Researcher: The target is a bacterial WbqC-like protein, with this sequence: MLSVACHQPNFMPWPGFFYKAIKADTLVLLDNVQFPLGTSWLNRNRLKNKGGAFWLTVPVWKRGRGMQSINGVEICNERDWQRKHYLSLIHAYKNAPYFYEHLDFFKEIFNKKWQRLLDLNLVILKYLLNTLGIKKDITLSSSLNINAKGQELLIKICKRLSASYYVSLSTSKKYVGKRLFQSENIDVRFYPFKPMVYPQLWGDFIPNLSSIDLLLNCGNKALAIIERQ

The starting minibinder is: DDFEGLSPEQLQQMLEIYVELVEDAREKGLYEFAKRTLKWMQKALKQLEKVDKNGEYAEAGEKFSKFLEKQKKLVAKELSDS

Computed backbone of the complex, before any changes:
Amino acid sequence: MLSVACHQPNFMPWPGFFYKAIKADTLVLLDNVQFPLGTSWLNRNRLKNKGGAFWLTVPVWKRGRGMQSINGVEICNERDWQRKHYLSLIHAYKNAPYFYEHLDFFKEIFNKKWQRLLDLNLVILKYLLNTLGIKKDITLSSSLNINAKGQELLIKICKRLSASYYVSLSTSKKYVGKRLFQSENIDVRFYPFKPMVYPQLWGDFIPNLSSIDLLLNCGNKALAIIERQ
Amino acid sequence: DDFEGLSPEQLQQMLEIYVELVEDAREKGLYEFAKRTLKWMQKALKQLEKVDKNGEYAEAGEKFSKFLEKQKKLVAKELSDS
């Protein structure tokens, strides 16, 4: 009956994030789990320019901070990363059909001073949900007051929200223990997501770029591209 | 190949989206983007013809082919004139 999807609150995530969001009744953002020490999609994602895929990275404080939850991560503002991001977007996308419709948004987010990574990511996620036409309320896992980790956290989120189904993408099958959910009367639904080819600038199609790339090239057709898997 | 494994229905849906994107790009004067989209459209159409074993999509394929040939000429002229 009620379905839940959980995801880390990634930086301008790829279309699969939004596909998973569409498949669930409720989207829960895991803001109170550990920020990974290695590579992360929380503070960076890939876009496309003349050289192919390139990273747009929000610098964050890690050194001397130990283990941090995602909602505690602070942006490092010692360098002018915002101007560099803004110029990179203009250079990469000024010739995309729908770039100028979103230019005021990019100006806003890159002219505002951001202290918490989560705050930046939530503004971008809410903008993307609205612009794509995905009617979805966001719930932060921290607001549910659950003291658990890993799959136990996901199961307790489902129970707190009275969900019968947990929604995941097929690529996560090895990380999601279906038996553990079933033991708590929660079914796990795995959905395949295959990147649908869409027009891009610069050359051959590159799958799994940030949804910003999809939006700037395809405009209001982006939702149909995501949904028609 | 980016279009491999797609069903005829999926290819038709992609081609319909490509039609709209070509028209929007031309309206905005973005003729290089339109040209690139037409190249991808040609590839999708070839794959549709290949996988449509019973010809169920032959009429739609003909419409897409006519659109593609017309738009290639228009975009080529627009690029030449710009």

Modeller: All structures and outcomes here are computed, with nothing measured in a lab.

Researcher: The first step is F3L/K28E, in the binder's opening loop and first helix. What happens?

Modeller: Predicted binding is much weaker. Leu3 touches the target's Val197 as phenylalanine did. However, Lys28 lay against the target's Pro97 and Tyr98 and formed a salt bridge with Glu101, whereas Glu28 makes no lasting contact. Placing an acid near another acid may be costly.

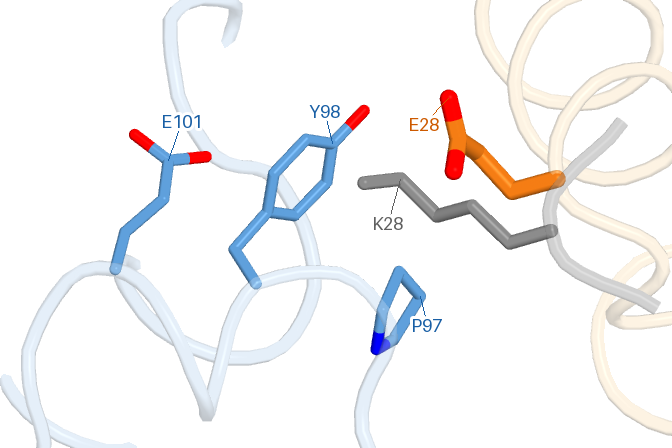
K28E near Pro97, Tyr98 and Glu101, with the old side chain gray, the new one orange and target residues blue. Dashes in these pictures mark polar contacts in a single prediction; the description keeps to bonds found in a majority of the models.

Researcher: What about F33H/T37S, both in the second helix?

Modeller: Predicted binding is much stronger, and this becomes the working design. Phe33 rested against the target's Pro97, Pro199, Leu201 and Asn217. His33 keeps all but Leu201 and adds hydrogen bonds to the side chain and backbone of Asn217. Ser37, like threonine, touches the target's Pro199. A ring that also hydrogen-bonds plausibly suits this partly polar site, though either mutation could contribute.

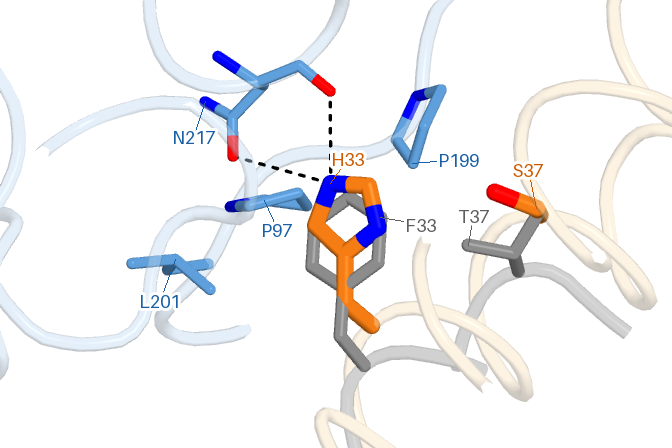
F33H/T37S with the target's Pro97, Pro199, Leu201 and Asn217.

Researcher: How does D24S/H33K compare with that?

Modeller: The predicted effect is strongly negative. Asp24 hydrogen-bonded to the target's Tyr98, and His33 to Asn217. Serine is shorter and lysine has no ring, so both anchors may suffer, but the variant's placement is too uncertain to describe new contacts.

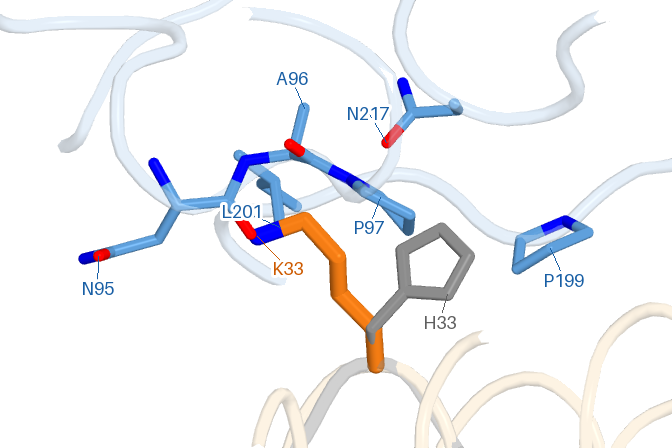
H33K overlaid on the earlier pose, near the target's Pro97, Pro199 and Asn217.

Researcher: And E4D/Q13K, toward the binder's N-terminus?

Modeller: It is expected to be a weaker binder. Glu4 made a backbone hydrogen bond with the target's Lys194, which Asp4 only grazes. Gln13 hydrogen-bonded to the target's Arg228; Lys13 instead brings a positive charge beside it, probably causing repulsion.

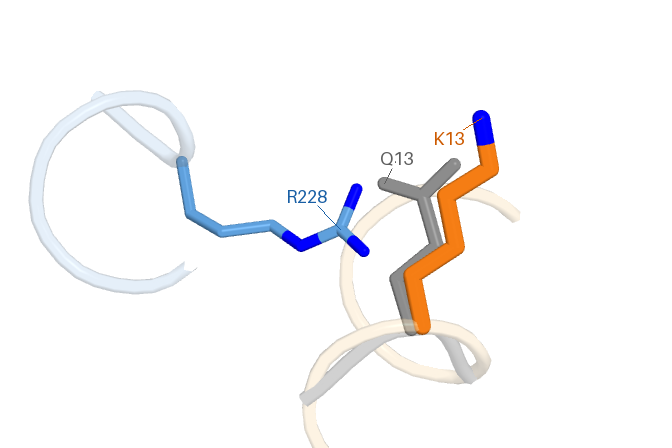
Q13K beside the target's Arg228.

Researcher: What comes of D2K/L30N, both in loops?

Modeller: Predicted binding is weaker, with a different pose. Residue 2 moves from the target's Val197 to Gly203. Leu30 covered the target's Asn95 and Pro97, while Asn30 holds no stable contact, perhaps because an amide is a poor partner for the proline ring.

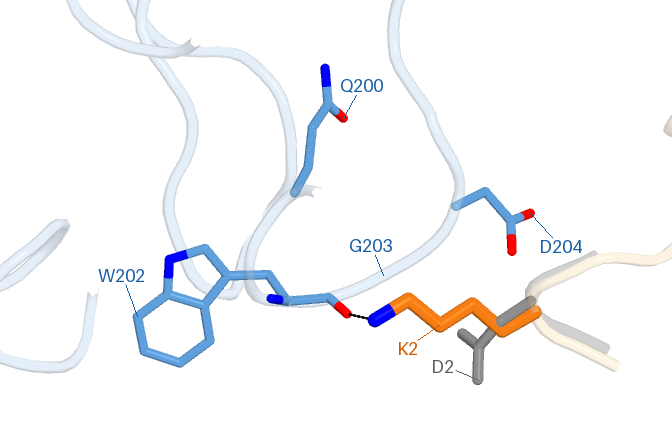
D2K near the target's Gly203 and Asp204, with the old binder overlaid on the new pose.

Researcher: What does E20H/L21W do in the first helix?

Modeller: The predicted effect is negative, by a large margin. His20 trades glutamate's salt bridge with the target's Lys221 for a hydrogen bond to Tyr98. Leu21 nestled among the target's Tyr98, Pro199, Cys218 and Lys221; Trp21 reaches toward Gln200, Leu201 and Asn217 as the binder shifts. The bulky ring may not fit the leucine's space.

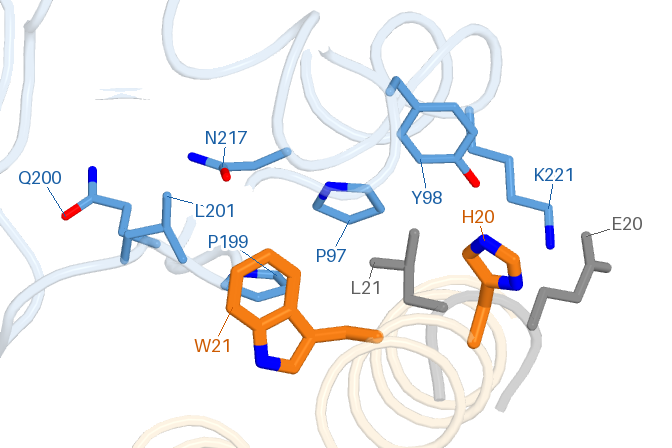
E20H/L21W among the target's Tyr98, Pro199, Asn217 and Lys221.

Researcher: Next is E20Y/K28L, in the same helix.

Modeller: This is expected to be a far weaker binder, and it docks differently. Tyr20 touches the target's Lys221 but cannot form a salt bridge. Leu28 merely brushes the target's Tyr98, losing lysine's hydrogen bond to the Pro97 backbone and salt bridge with Glu101. Hydrophobic side chains cannot replace that polar chemistry, which may explain the drop.

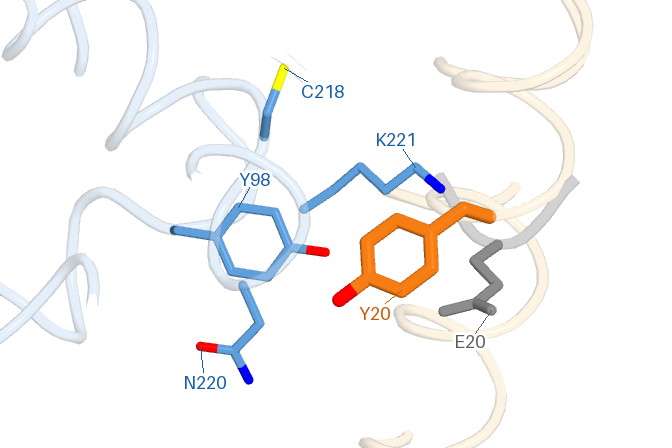
E20Y near the target's Tyr98, Cys218 and Lys221.

Researcher: How about I17T/R36D, one in each helix?

Modeller: Predicted binding is weaker, and the pose changes. Ile17 lay against Lys221, Ala224 and Ile225 on a target helix; Thr17 instead touches Pro199 and hydrogen-bonds to Arg228. Arg36 only skimmed the target's loop from Pro199 to Gly203, and Asp36 has no steady partner. Losing isoleucine's hydrophobic contact is a plausible cause.

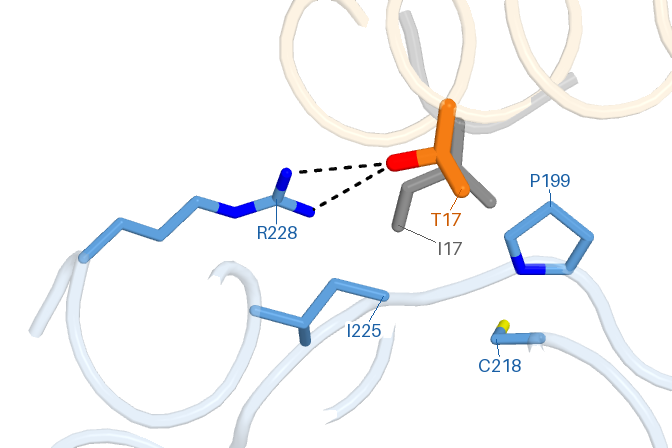
I17T near the target's Pro199, Ile225 and Arg228, with the old binder overlaid on the new pose.

Researcher: And E20D/R36A?

Modeller: The predicted effect is positive, so both mutations join the working design. Asp20 preserves the salt bridge with the target's Lys221. Ala36 settles against the target's Pro199, which arginine hardly reached, and the binder's His33 gains contact with Leu201. A small nonpolar side chain may allow a closer fit, although neither mutation is tested alone.

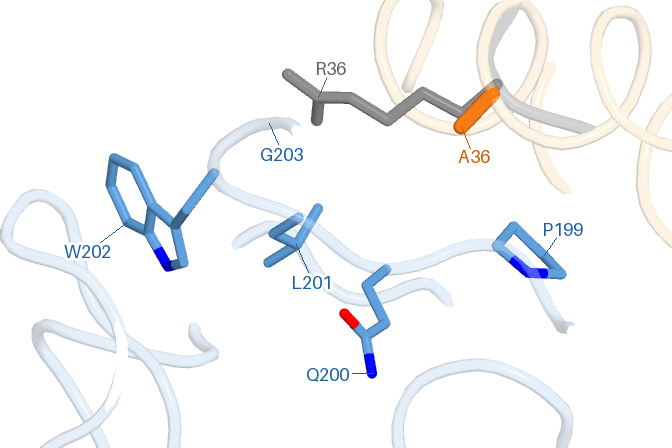
R36A beside the target's loop from Pro199 to Gly203.

Researcher: From there, what does Q13V/D20S do?

Modeller: Predicted binding is essentially unchanged, so the working design stays. Val13 touches the target's Arg228 without glutamine's hydrogen bond, and Ser20 gives up the salt bridge with the target's Lys221. Neither polar interaction appears essential.

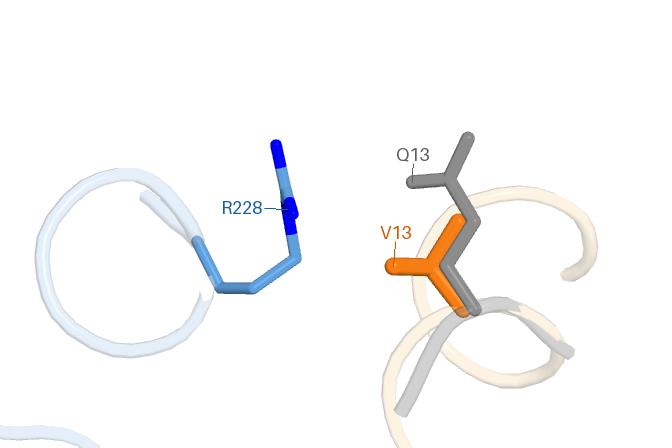
Q13V beside the target's Arg228.

Researcher: What follows from L21Y/W40M, across the two helices?

Modeller: Predicted binding becomes far weaker. Tyr21 leaves the target's Tyr98 and Cys218 and hydrogen-bonds to Gln200, Leu201 and Asn217 in a shifted pose. Trp40 spanned the target's Val197, Tyr198, Pro199 and Phe205 and hydrogen-bonded to the Tyr198 backbone; Met40 keeps only Val197. The new bonds apparently cannot offset the altered fit and lost aromatic surface.

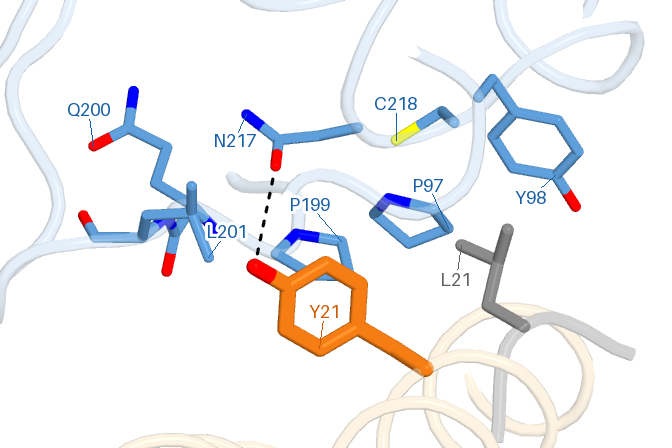
L21Y among the target's Tyr98, Pro199, Gln200, Leu201 and Asn217.

Researcher: Then Y18V/K28E, both in the first helix?

Modeller: The predicted effect is strongly negative. Val18 touches the target's Pro199 but lacks the hydroxyl that bonded Tyr18 to the Val197 backbone. Glu28 again has no lasting contact, where lysine held the target's Pro97. Every replacement of Lys28 accompanies a large drop, suggesting it matters, though always alongside another mutation.

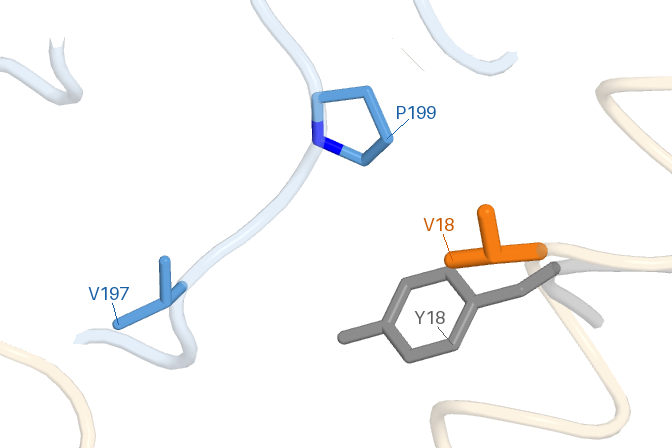
Y18V near the target's Val197 and Pro199.

Researcher: What about L21M/H33L, two hydrophobic replacements?

Modeller: It is expected to be a much weaker binder, with no reliable placement from which to read contacts. Leu21 sat against the target's Tyr98, Pro199 and Cys218, and flexible methionine may fill that space less well. Leu33 has neither histidine's ring nor its ability to hydrogen-bond to the target's Asn217.

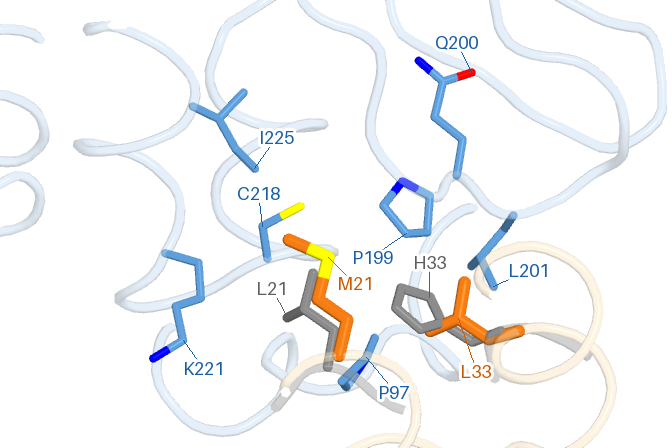
L21M/H33L near the target's Pro97, Pro199, Leu201 and Cys218.

Researcher: How does L30T/W40K fare?

Modeller: Predicted binding is much weaker, in a different pose. Leu30 covered the target's Asn95 and Pro97, and Trp40 its Val197 to Pro199 and Phe205. Neither Thr30 nor Lys40 keeps a steady contact. These largely nonpolar patches probably need more hydrophobic cover.

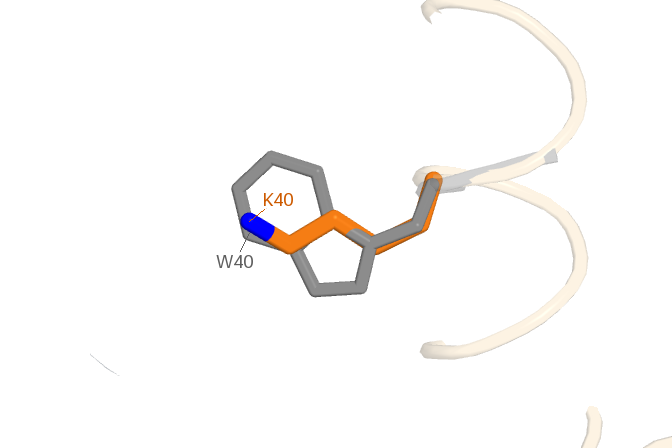
W40K, with the old binder overlaid on the new pose and no target residue near enough to draw.

Researcher: And F3L/S37D?

Modeller: The predicted effect is large and negative, and the pose is too uncertain to interpret. Phe3 touched the target's Met196 and Val197, and Ser37 its Pro199. Leucine retains hydrophobic character, whereas aspartate could press a charge against the proline. Yet both variants carrying F3L fall sharply, so it may contribute too.

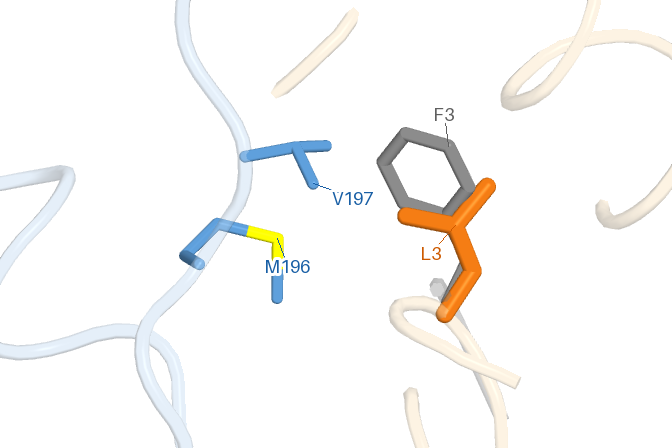
F3L overlaid on the earlier pose, beside the target's Met196 and Val197.

Researcher: What does A25V/S37W give, with two larger side chains?

Modeller: This is expected to be a weaker binder. Val25 meets the target's Pro97 and Tyr98, where alanine only grazed Pro97. Trp37 extends beyond serine's Pro199 contact to the target's Pro97, Gln200 and Asn217. But the binder shifts, and its Phe3 and Leu6 leave the target's Met196. Added bulk seems to disturb the fit elsewhere.

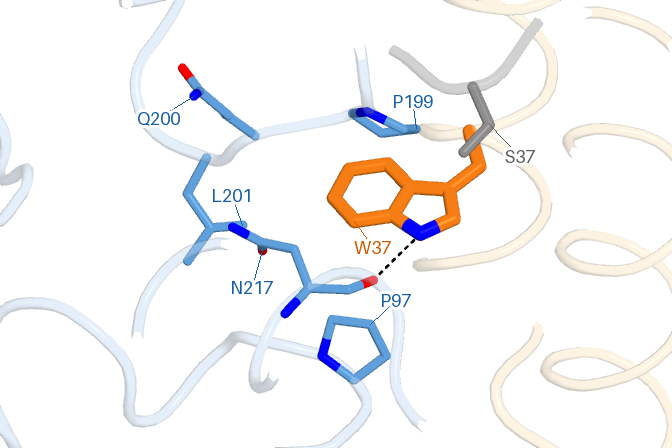
S37W among the target's Pro97, Pro199, Gln200 and Asn217.

Researcher: And D1G/L6F, in the opening loop?

Modeller: Predicted binding is weaker. Gly1 loses aspartate's backbone hydrogen bond with the target's Lys194, although the binder's Glu4 picks one up. Leu6 lay against the target's Met196 and Arg228, while Phe6 only skims Arg228 and Gln229. Phe3 also leaves Met196, suggesting the loop sits less snugly.

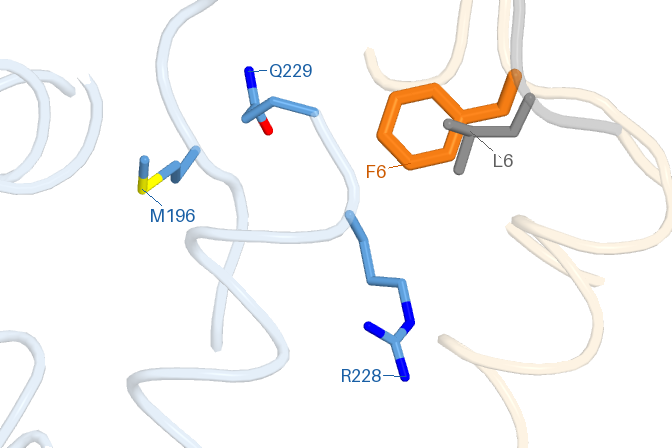
L6F near the target's Met196, Arg228 and Gln229.

Researcher: Which design is best overall?

Modeller: The one carrying E20D/F33H/R36A/T37S. It has a confidently modelled interface and much stronger predicted binding than the start: DDFEGLSPEQLQQMLEIYVDLVEDAREKGLYEHAKASLKWMQKALKQLEKVDKNGEYAEAGEKFSKFLEKQKKLVAKELSDS

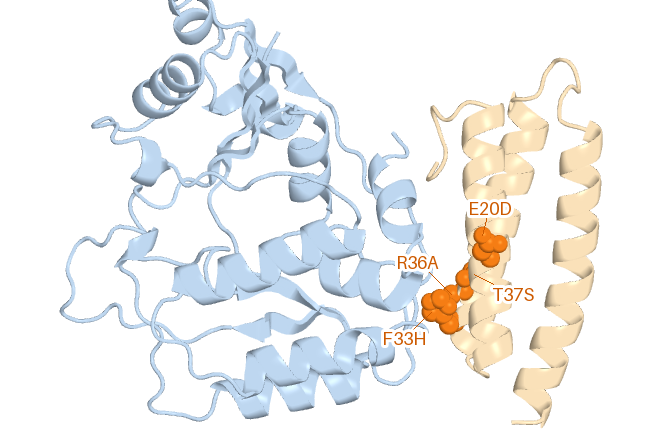
The final complex, with the target pale blue, the binder pale orange and mutated side chains as orange spheres.

Researcher: So what does this target want from a binder?

Modeller: The predictions favor a close fit around the target's Pro97 and Pro199, though paired mutations leave individual contributions uncertain. On the binder, that means Leu21 and Leu30 for hydrophobic contact, His33 for a ring that hydrogen-bonds to the target's Asn217, and small, uncharged residues at 36 and 37. Trp40 supplies a broad aromatic surface, while Phe3, Leu6 and Ile17 cover the target's Met196, Val197 and Ile225.

The favored polar links join the binder's Tyr18, Asp24 and Lys28 to the target's Val197 backbone, Tyr98 and Pro97 backbone, respectively. Binder positions 13 and 20 seem more forgiving, accepting valine and serine together.

The predictions argue against large rings at binder positions 20, 21 and 37, acids at 28, 36 and 37, polar replacements for Leu30, giving up Trp40, and a positive charge beside the target's Arg228. Extra contacts that displace the binder are not expected to help.